Editing a nanobody against a cupin domain protein

The target was a cupin type-2 domain-containing protein from the Terrabacteria group.

Target sequence: MHREELMSTPQSWAGIVRTPPGSASGWHHHGEYDSYIYGISGKTRLEFGPGGKESLEGEPGDVLYIPKGIVHRELALGSEEGAAFLVRVGKGEPVINVDGPDE

Starting nanobody, numbered sequentially along the chain: DVQLVESGGGLVQPGGSLRLSCAYSGSTYGIITMDWYRQAPGKERELVAGIFLLLVRGADSTNYADSVKGRFTISRDSAKNTVYLQMNSLKPEDTAVYYCNADKTYYGKYYDYWGQGTQVTVSS

Predicted complex (target, then binder):
């Protein structure tokens, strides 16, 4: 996963995130940040909820909103690199890795 | 707290239609799913339909109980903080109190909130 920072302020971060095909992030949350994700290319699955059993899939042009504190991971689906424009609004540590999904 | 108010219930003939509304307000930050449940007398409350709110642009991600698939449609109007259940081709077995439910996350914990319900009666 590659992150290109476009803007950073004390209250926000904006950038482009690129994910190799078939790759997955670890389980994490964004602390005190709300996140808005605009899909540029590729199909992405978001996994969340108790036991990681909830999921949503995003297509190019979709916008996802991830409230602060939600433990999740993202998976790049298919054979295309995933790309998204990401805005985080909040403060503190923006990525907090955790051992696994919510129980 | 999240407040949920259902409306649109009533008496309807078999084959008829109703549209239920659920207005949500209060501390709505972190709501990830809105659902409709129903409970007939002497039965357990059962899921009817659900919609994820996390997808703010795109095709809504919805799910339905098999018994209502093709007849009921869940939808939303985010500008009005309202979720709808369009119920078509109603049958007597759809008679129940219908409840709106919000599933909210707060710092890794999940909470659900319930409305008071609206009665739907399908009878000749």
């Amino acid at each position: 996963m590659h992150r290109e920072e476009l803007m950073s302020t004390p209250q926000s971060w904006a950038g482009i995130v690129r994910t190799p095909p078939g790759s997955a992030s670890g389980w994490h949350h964004h602390g005190e940040y709300d996140s808005y994700i605009y899909g540029i290319s590729g199909k992405t699955r978001l996994e969340f909820g108790p036991g990681g059993k909830e999921s949503l899939e995003g297509e190019p042009g979709d916008v996802l909103y991830i409230p602060k504190g939600i433990v999740h991971r993202e998976l790049a689906l298919g054979s295309e690199e995933g790309a998204a424009f990401l805005v985080r609004v909040g403060k503190g540590e923006p990525v907090i890795n955790v051992d696994g999904p919510d129980e | 707290d999240v407040q949920l108010v259902e409306s649109g219930g009533g008496l309807v003939q078999p084959g008829g239609s109703l549209r239920l509304s659920c207005a949500y307000s209060g501390s709505t930050y972190g709501i990830i799913t809105m659902d409709w449940y129903r409970q007939a007398p002497g039965k357990e409350r059962e899921l009817v339909a659900g919609i994820f709110l996390l997808l703010v642009r795109g095709a809504d991600s919805t799910n339905y109980a098999d018994s209502v698939k093709g007849r009921f449609t869940i939808s939303r109007d985010s500008a009005k903080n309202t979720v709808y259940l369009q119920m078509n081709s109603l049958k007597p077995e759809d008679t129940a109190v219908y409840y709106c439910n919000a599933d909210k996350t707060y710092y890794g914990k999940y909470y659900d909130y319930w409305g008071q319900g609206t009665q739907v009666t399908v009878s000749s």

All structures and changes in binding described here were predicted by computation, and none was measured.

The first variant combined G to F at position 30 in CDR1, R to L at position 57 in CDR2, and G to L at position 108 in CDR3. The glycines had only grazed the target, G30 at P67 and G108 at G69 and D102, while R57 lay against target V63 and shared a backbone hydrogen bond with it. Predicted affinity decreased sharply, and the starting design remained the baseline. No reliable binding pose emerged, and the loss could not be assigned to any one edit.

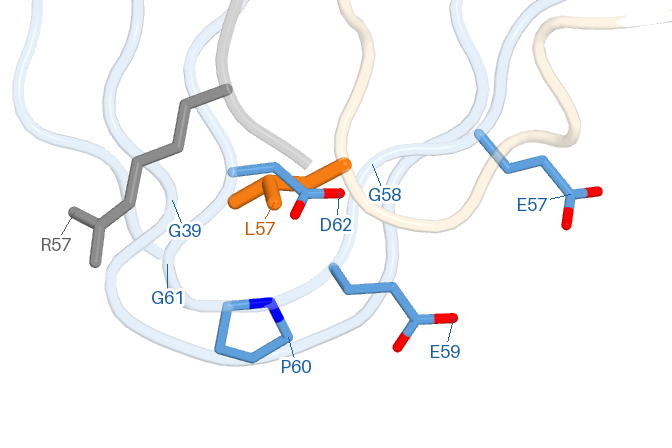
R to L at position 57, overlaid on the baseline pose near target E57, G61 and D62, with the old side chain gray, the new one orange and the target blue. Only one of the repeated predictions is pictured each time, with dashes for its possible hydrogen bonds; the description keeps to bonds found in a majority of the models.

Next came G to K at position 58, where the CDR2 glycine had brushed target D62. The variant underperformed in silico and was dropped. Lysine near aspartate might suggest a salt bridge, but no dependable pose was found. The loop may have needed glycine's small size or backbone freedom.

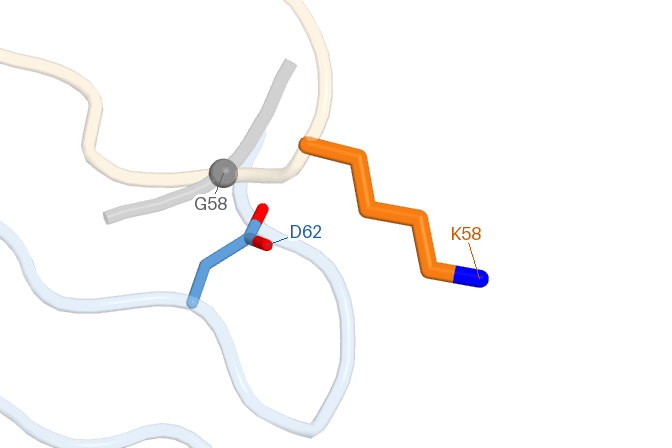
G to K at position 58, overlaid on the baseline pose beside target D62.

Another variant joined Y to W at position 29, V to M at position 56, and G to Y at position 108. Y29 had rested on target D34, P67 and K68, hydrogen bonding to D34 and the K68 backbone. V56 had touched target V63 and Y65, with a backbone bond to V63, and G108 had made only glancing contact. Predicted affinity hardly moved, so the baseline stood. W29 traded the tyrosine's hydrogen bonds for one to target Y65, M56 kept the valine's contacts and reached target Y36, and Y108 met target H29 and G69. The larger side chains fitted, though gains and losses may have cancelled.

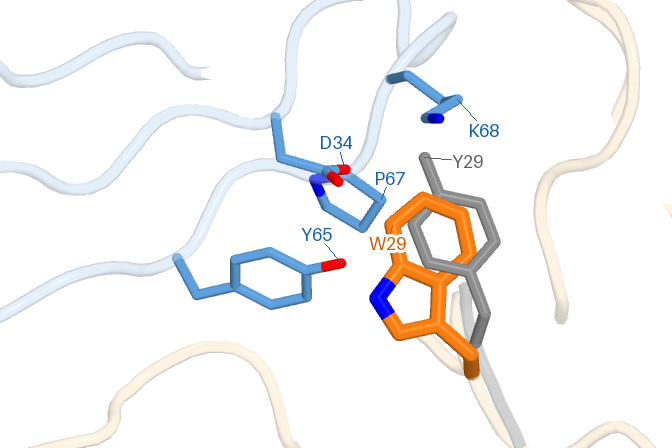
Y to W at position 29, with target D34, Y65, P67 and K68.

F to K at position 52 replaced a CDR2 ring that sat against target F48 and L56. This edit was predicted to strengthen binding and entered the baseline. K52 still touched F48 and added a salt bridge to target E54. Lysine probably suited this mixed patch because its hydrocarbon stem can cover a nonpolar neighbor while its charged tip reaches an acid. Binder T33 and D103 also ended up near E54, the latter putting like charges close together.

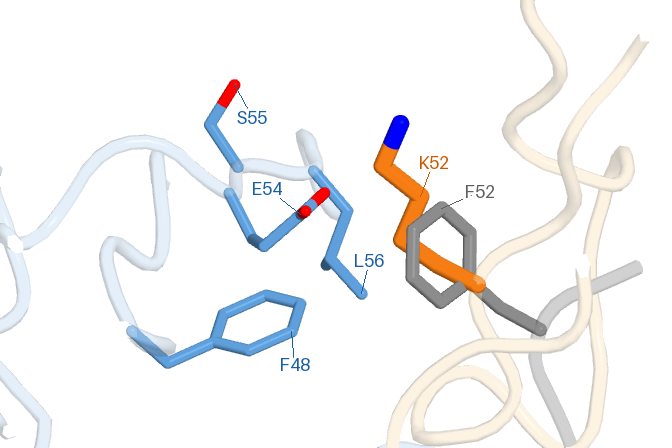
F to K at position 52, with target F48, E54 and L56.

Y to F at position 107 removed a hydroxyl from CDR3. The tyrosine had lain against target H29 and G69, with hydrogen bonds to E32 and the G31 backbone, and its own backbone had bonded to G69. The edit was expected neither to help nor to hurt, and Y107 stayed. F107 lost the bonds to E32 and G31 but kept the packing and the backbone link, suggesting that the hydroxyl contributed little overall.

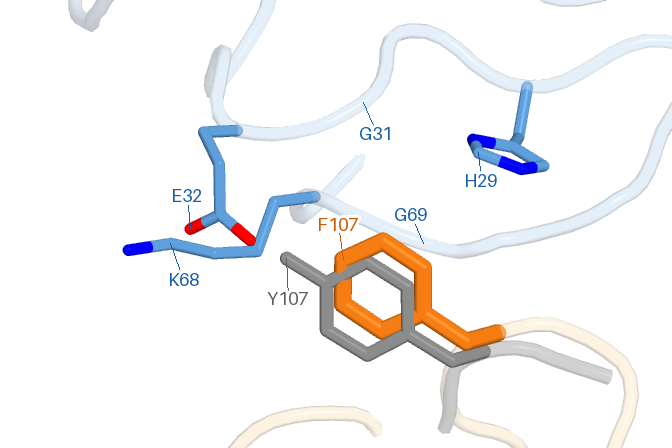
Y to F at position 107, with target H29, G31, E32 and G69.

L to K at position 55 changed a CDR2 leucine that touched target D62 and L64. The result was a predicted gain, and this variant became the baseline. K55 lay along target L56 and L64, formed a salt bridge with D62 and hydrogen bonded to the E57 backbone. As at position 52, lysine seemed to preserve nonpolar contact while pairing with an acid that the hydrophobic residue could not satisfy.

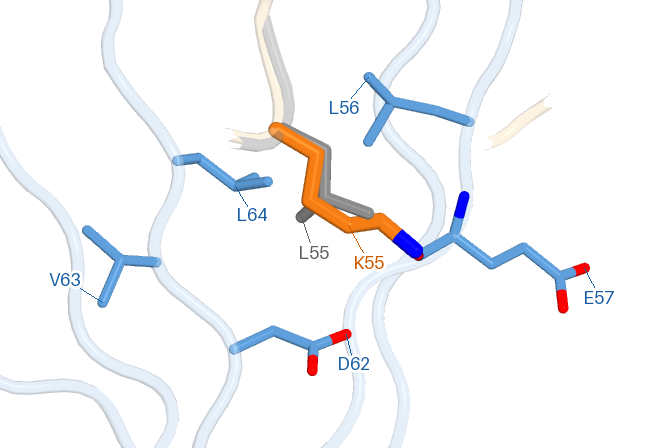
L to K at position 55, with target L56, E57, D62 and L64.

K to F at position 52 then restored the original ring, in place of a lysine that touched target F48, E54 and L56 and paired with E54. Predicted affinity decreased, so K52 was retained. The phenylalanine touched the same residues but could form no salt bridge, and binder T33 and K55 lost some packing. This supported the inference that charge pairing was the lysine's advantage.

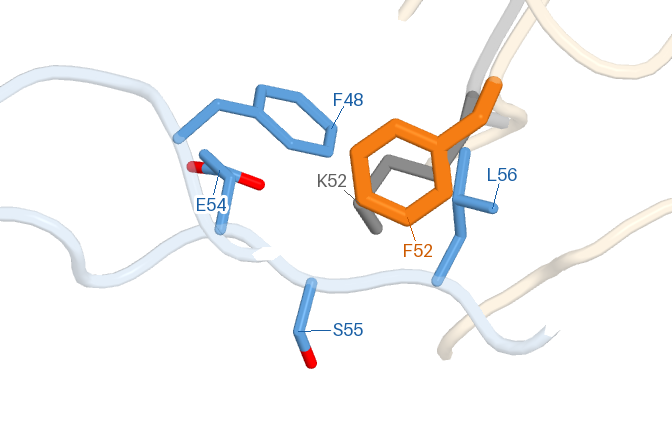
K to F at position 52, with target F48, E54 and L56.

K to N at position 55 put a short, neutral side chain where lysine had reached target L56, E57, D62 and L64. A large predicted loss followed, and K55 stayed. N55 touched only L64, and binder K52 lost packing against target F48 and E54. Binder D60 picked up contacts with target L56 and E57, evidently without making up the difference. Asparagine offered neither lysine's charge nor leucine's nonpolar bulk, which may explain the size of the loss.

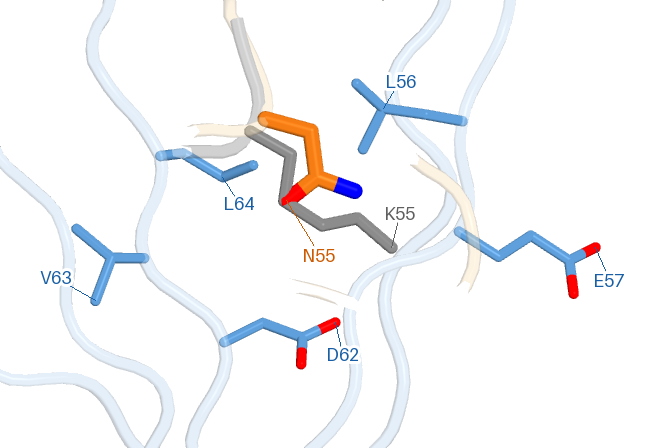
K to N at position 55, with target L56, E57, D62 and L64.

R to Y at position 57 altered a residue that now hydrogen bonded to the target G61 backbone as well as holding V63. The variant underperformed badly in silico and was set aside. It had no trustworthy pose to inspect, but a rigid ring may have been a poor substitute for arginine's long, flexible hydrogen bond donor.

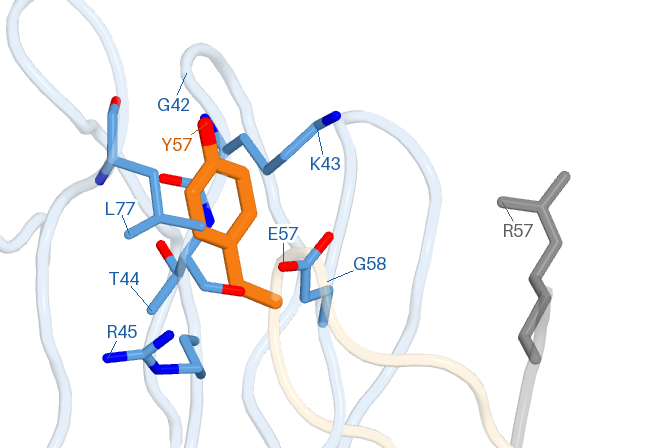
R to Y at position 57, overlaid on the baseline pose near target K43, T44, R45 and E57.

The next variant carried L to H at position 54, R to S at position 57, and Y to R at position 107. L54 had touched target F48 and shared a backbone bond with Y65. R57 had held target G61 and V63, and Y107 had engaged target H29, G31, E32 and G69. Together the edits were predicted to weaken binding greatly, and none was kept. No convincing complex formed. Losing R57 was a plausible cause, but the other edits could also have contributed.

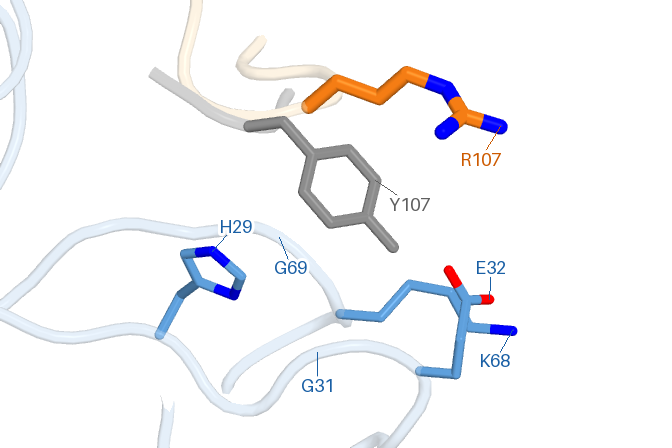
Y to R at position 107, overlaid on the baseline pose near target H29, G31, E32 and G69.

M to I at position 34 changed a CDR1 residue with no consistent target contact. Predicted affinity was essentially unchanged, and the edit was not adopted. I34 also stayed clear of the target, as might be expected of a conservative swap outside the interface.

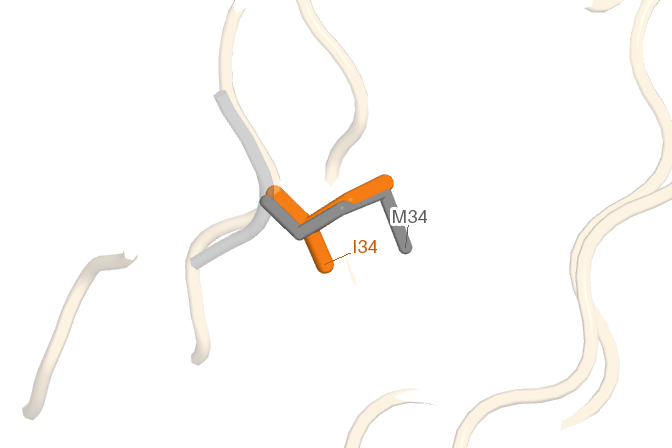
M to I at position 34, with no target residue close enough to draw.

G to D at position 58 placed an acid where glycine had skimmed target D62. This was expected to hurt considerably, and G58 remained. D58 made no stable contact, while binder R57 lost its hydrogen bonds to target G61 and V63, and binder V56 left target Y65. Repulsion from D62 may have contributed, but since lysine had also been unfavorable, a need for glycine in this loop better explained both results.

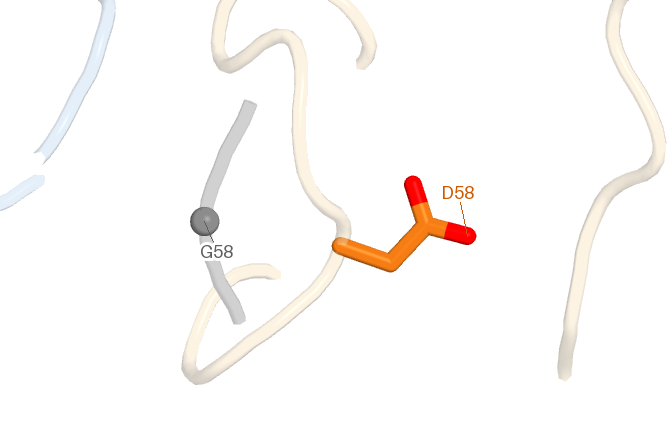
G to D at position 58, with the baseline overlaid on the new pose and no target residue close enough to draw.

K to Y at position 109 replaced a CDR3 lysine that had no lasting contact with the target. The variant performed about as well as the baseline in silico and was not carried forward. Y109 found no partner either, so its ring apparently had nothing to add.

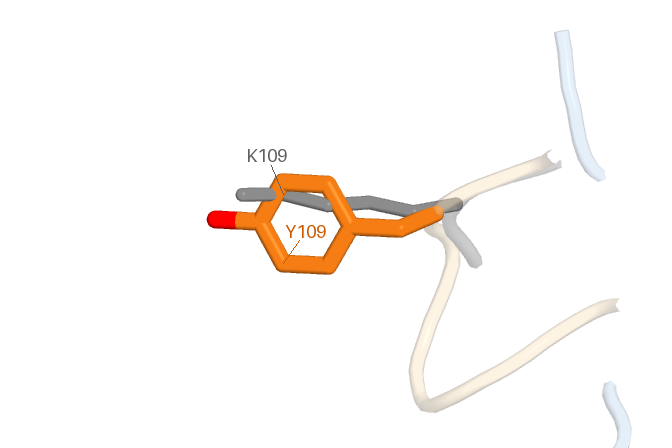
K to Y at position 109, with no target residue close enough to draw.

A further variant brought together T to H at position 33, M to I at position 34, and D to M at position 103. T33 in CDR1 had touched target E54, D103 in CDR3 had sat near that same acid, and M34 had been outside the interface. Predicted affinity increased, and all three edits joined the baseline. H33 hydrogen bonded to E54, while M103 removed the like-charge pairing and settled against target P50. Nearby, binder Y110 bonded to the target G49 backbone, although binder T105 lost a hydrogen bond to target D102. Because I34 alone had been neutral, the gain probably came from H33, M103 or both.

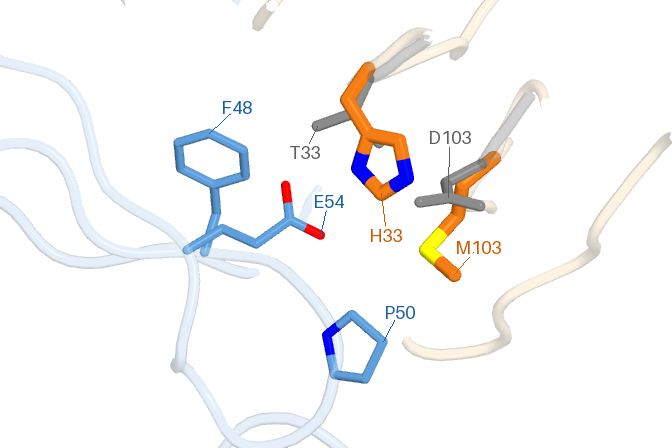
T to H at position 33 and D to M at position 103, with target F48, P50 and E54.

R to I at position 57 put a branched, nonpolar residue at the contact with target G61 and V63. Binding was predicted to weaken severely, so the arginine stayed. No credible pose was obtained. Isoleucine's side chain cannot donate hydrogen bonds, and it may also have disturbed the backbone pairing with V63.

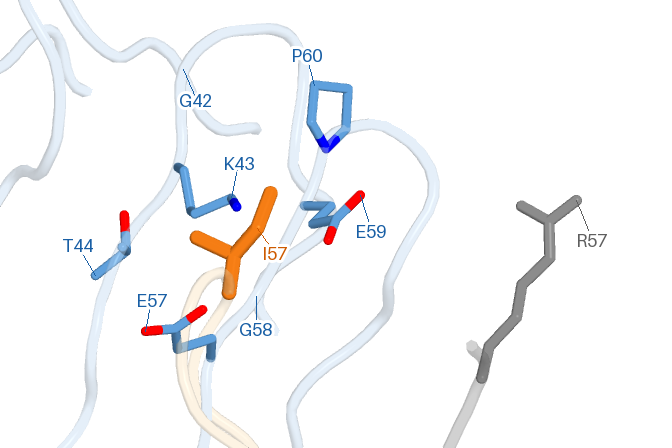
R to I at position 57, overlaid on the baseline pose near target K43, T44, E57 and P60.

Y to W at position 107 enlarged the ring that contacted target H29, G31, E32 and G69. There was no appreciable predicted gain or loss, and the baseline held. W107 covered those residues without the tyrosine's hydrogen bonds. Together with the phenylalanine result, this suggested that aromatic packing was sufficient here.

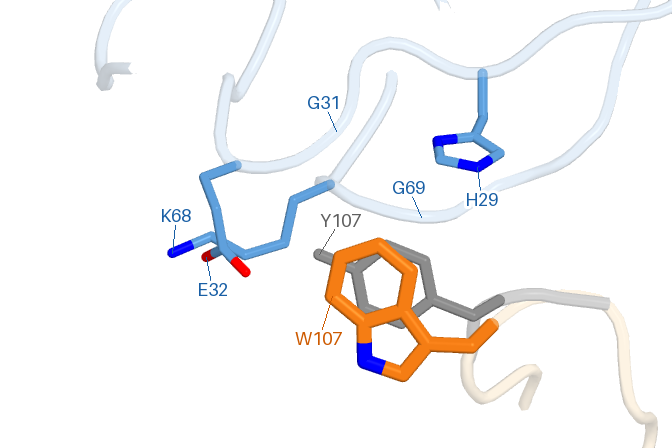
Y to W at position 107, with target H29, G31, E32 and G69.

R to Y at position 57 was tried again on the updated baseline, where arginine still engaged target G61 and V63. Predicted affinity fell steeply, and the edit was discarded. Again no reliable pose appeared, so the added contacts around target E54 and P50 apparently could not compensate.

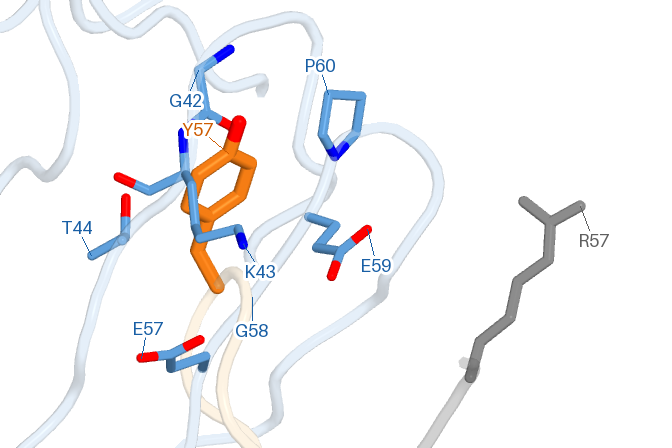
R to Y at position 57, overlaid on the baseline pose near target K43, T44, E57 and P60.

Y to I at position 110 changed a CDR3 residue that rested on target G49, P50 and D102 and hydrogen bonded to the G49 backbone. The edit was predicted to leave binding about the same, and Y110 was kept. I110 gave up G49 but touched P50, D102 and E103, perhaps exchanging one modest contact for another.

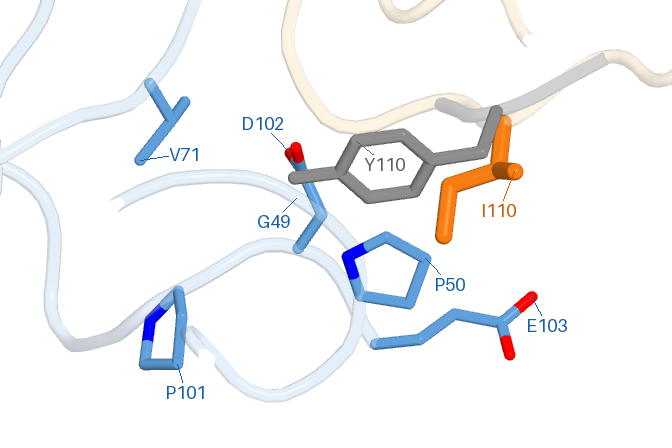
Y to I at position 110, with target G49, P50, D102 and E103.

The best design overall carried H33, I34, K52, K55 and M103. It far outperformed the starting nanobody in silico, and its interface was predicted with confidence.

Final sequence: DVQLVESGGGLVQPGGSLRLSCAYSGSTYGIIHIDWYRQAPGKERELVAGIKLLKVRGADSTNYADSVKGRFTISRDSAKNTVYLQMNSLKPEDTAVYYCNAMKTYYGKYYDYWGQGTQVTVSS

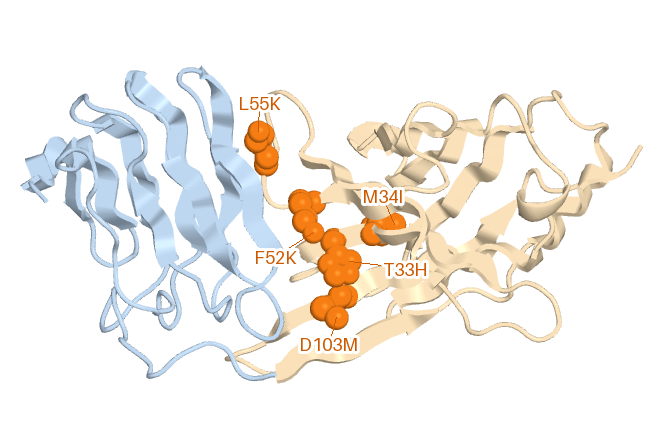
The final complex, with the target pale blue, the binder pale orange and the side chains that differ from the start as orange spheres.

For this target, the predictions favored a CDR2 whose backbone paired with the target strand at V63 and Y65, using binder L54, V56 and R57. They favored lysines at binder positions 52 and 55, long enough to cover nonpolar surface and reach target E54 and D62. Every variant lacking R57 lost its reliable pose, though the contacts did not fully explain why, and both replacements of G58 were unfavorable.

Around that core, the predictions favored histidine at binder position 33 together with methionine at 103, beside target E54 and P50. Any of the aromatic rings tried served at binder position 107, position 110 accepted tyrosine or isoleucine, and edits at 34 and 109 made little difference. The predictions argued against replacing R57 or G58, against a short neutral residue at 55 and, more tentatively, against leaving a binder acid beside target E54.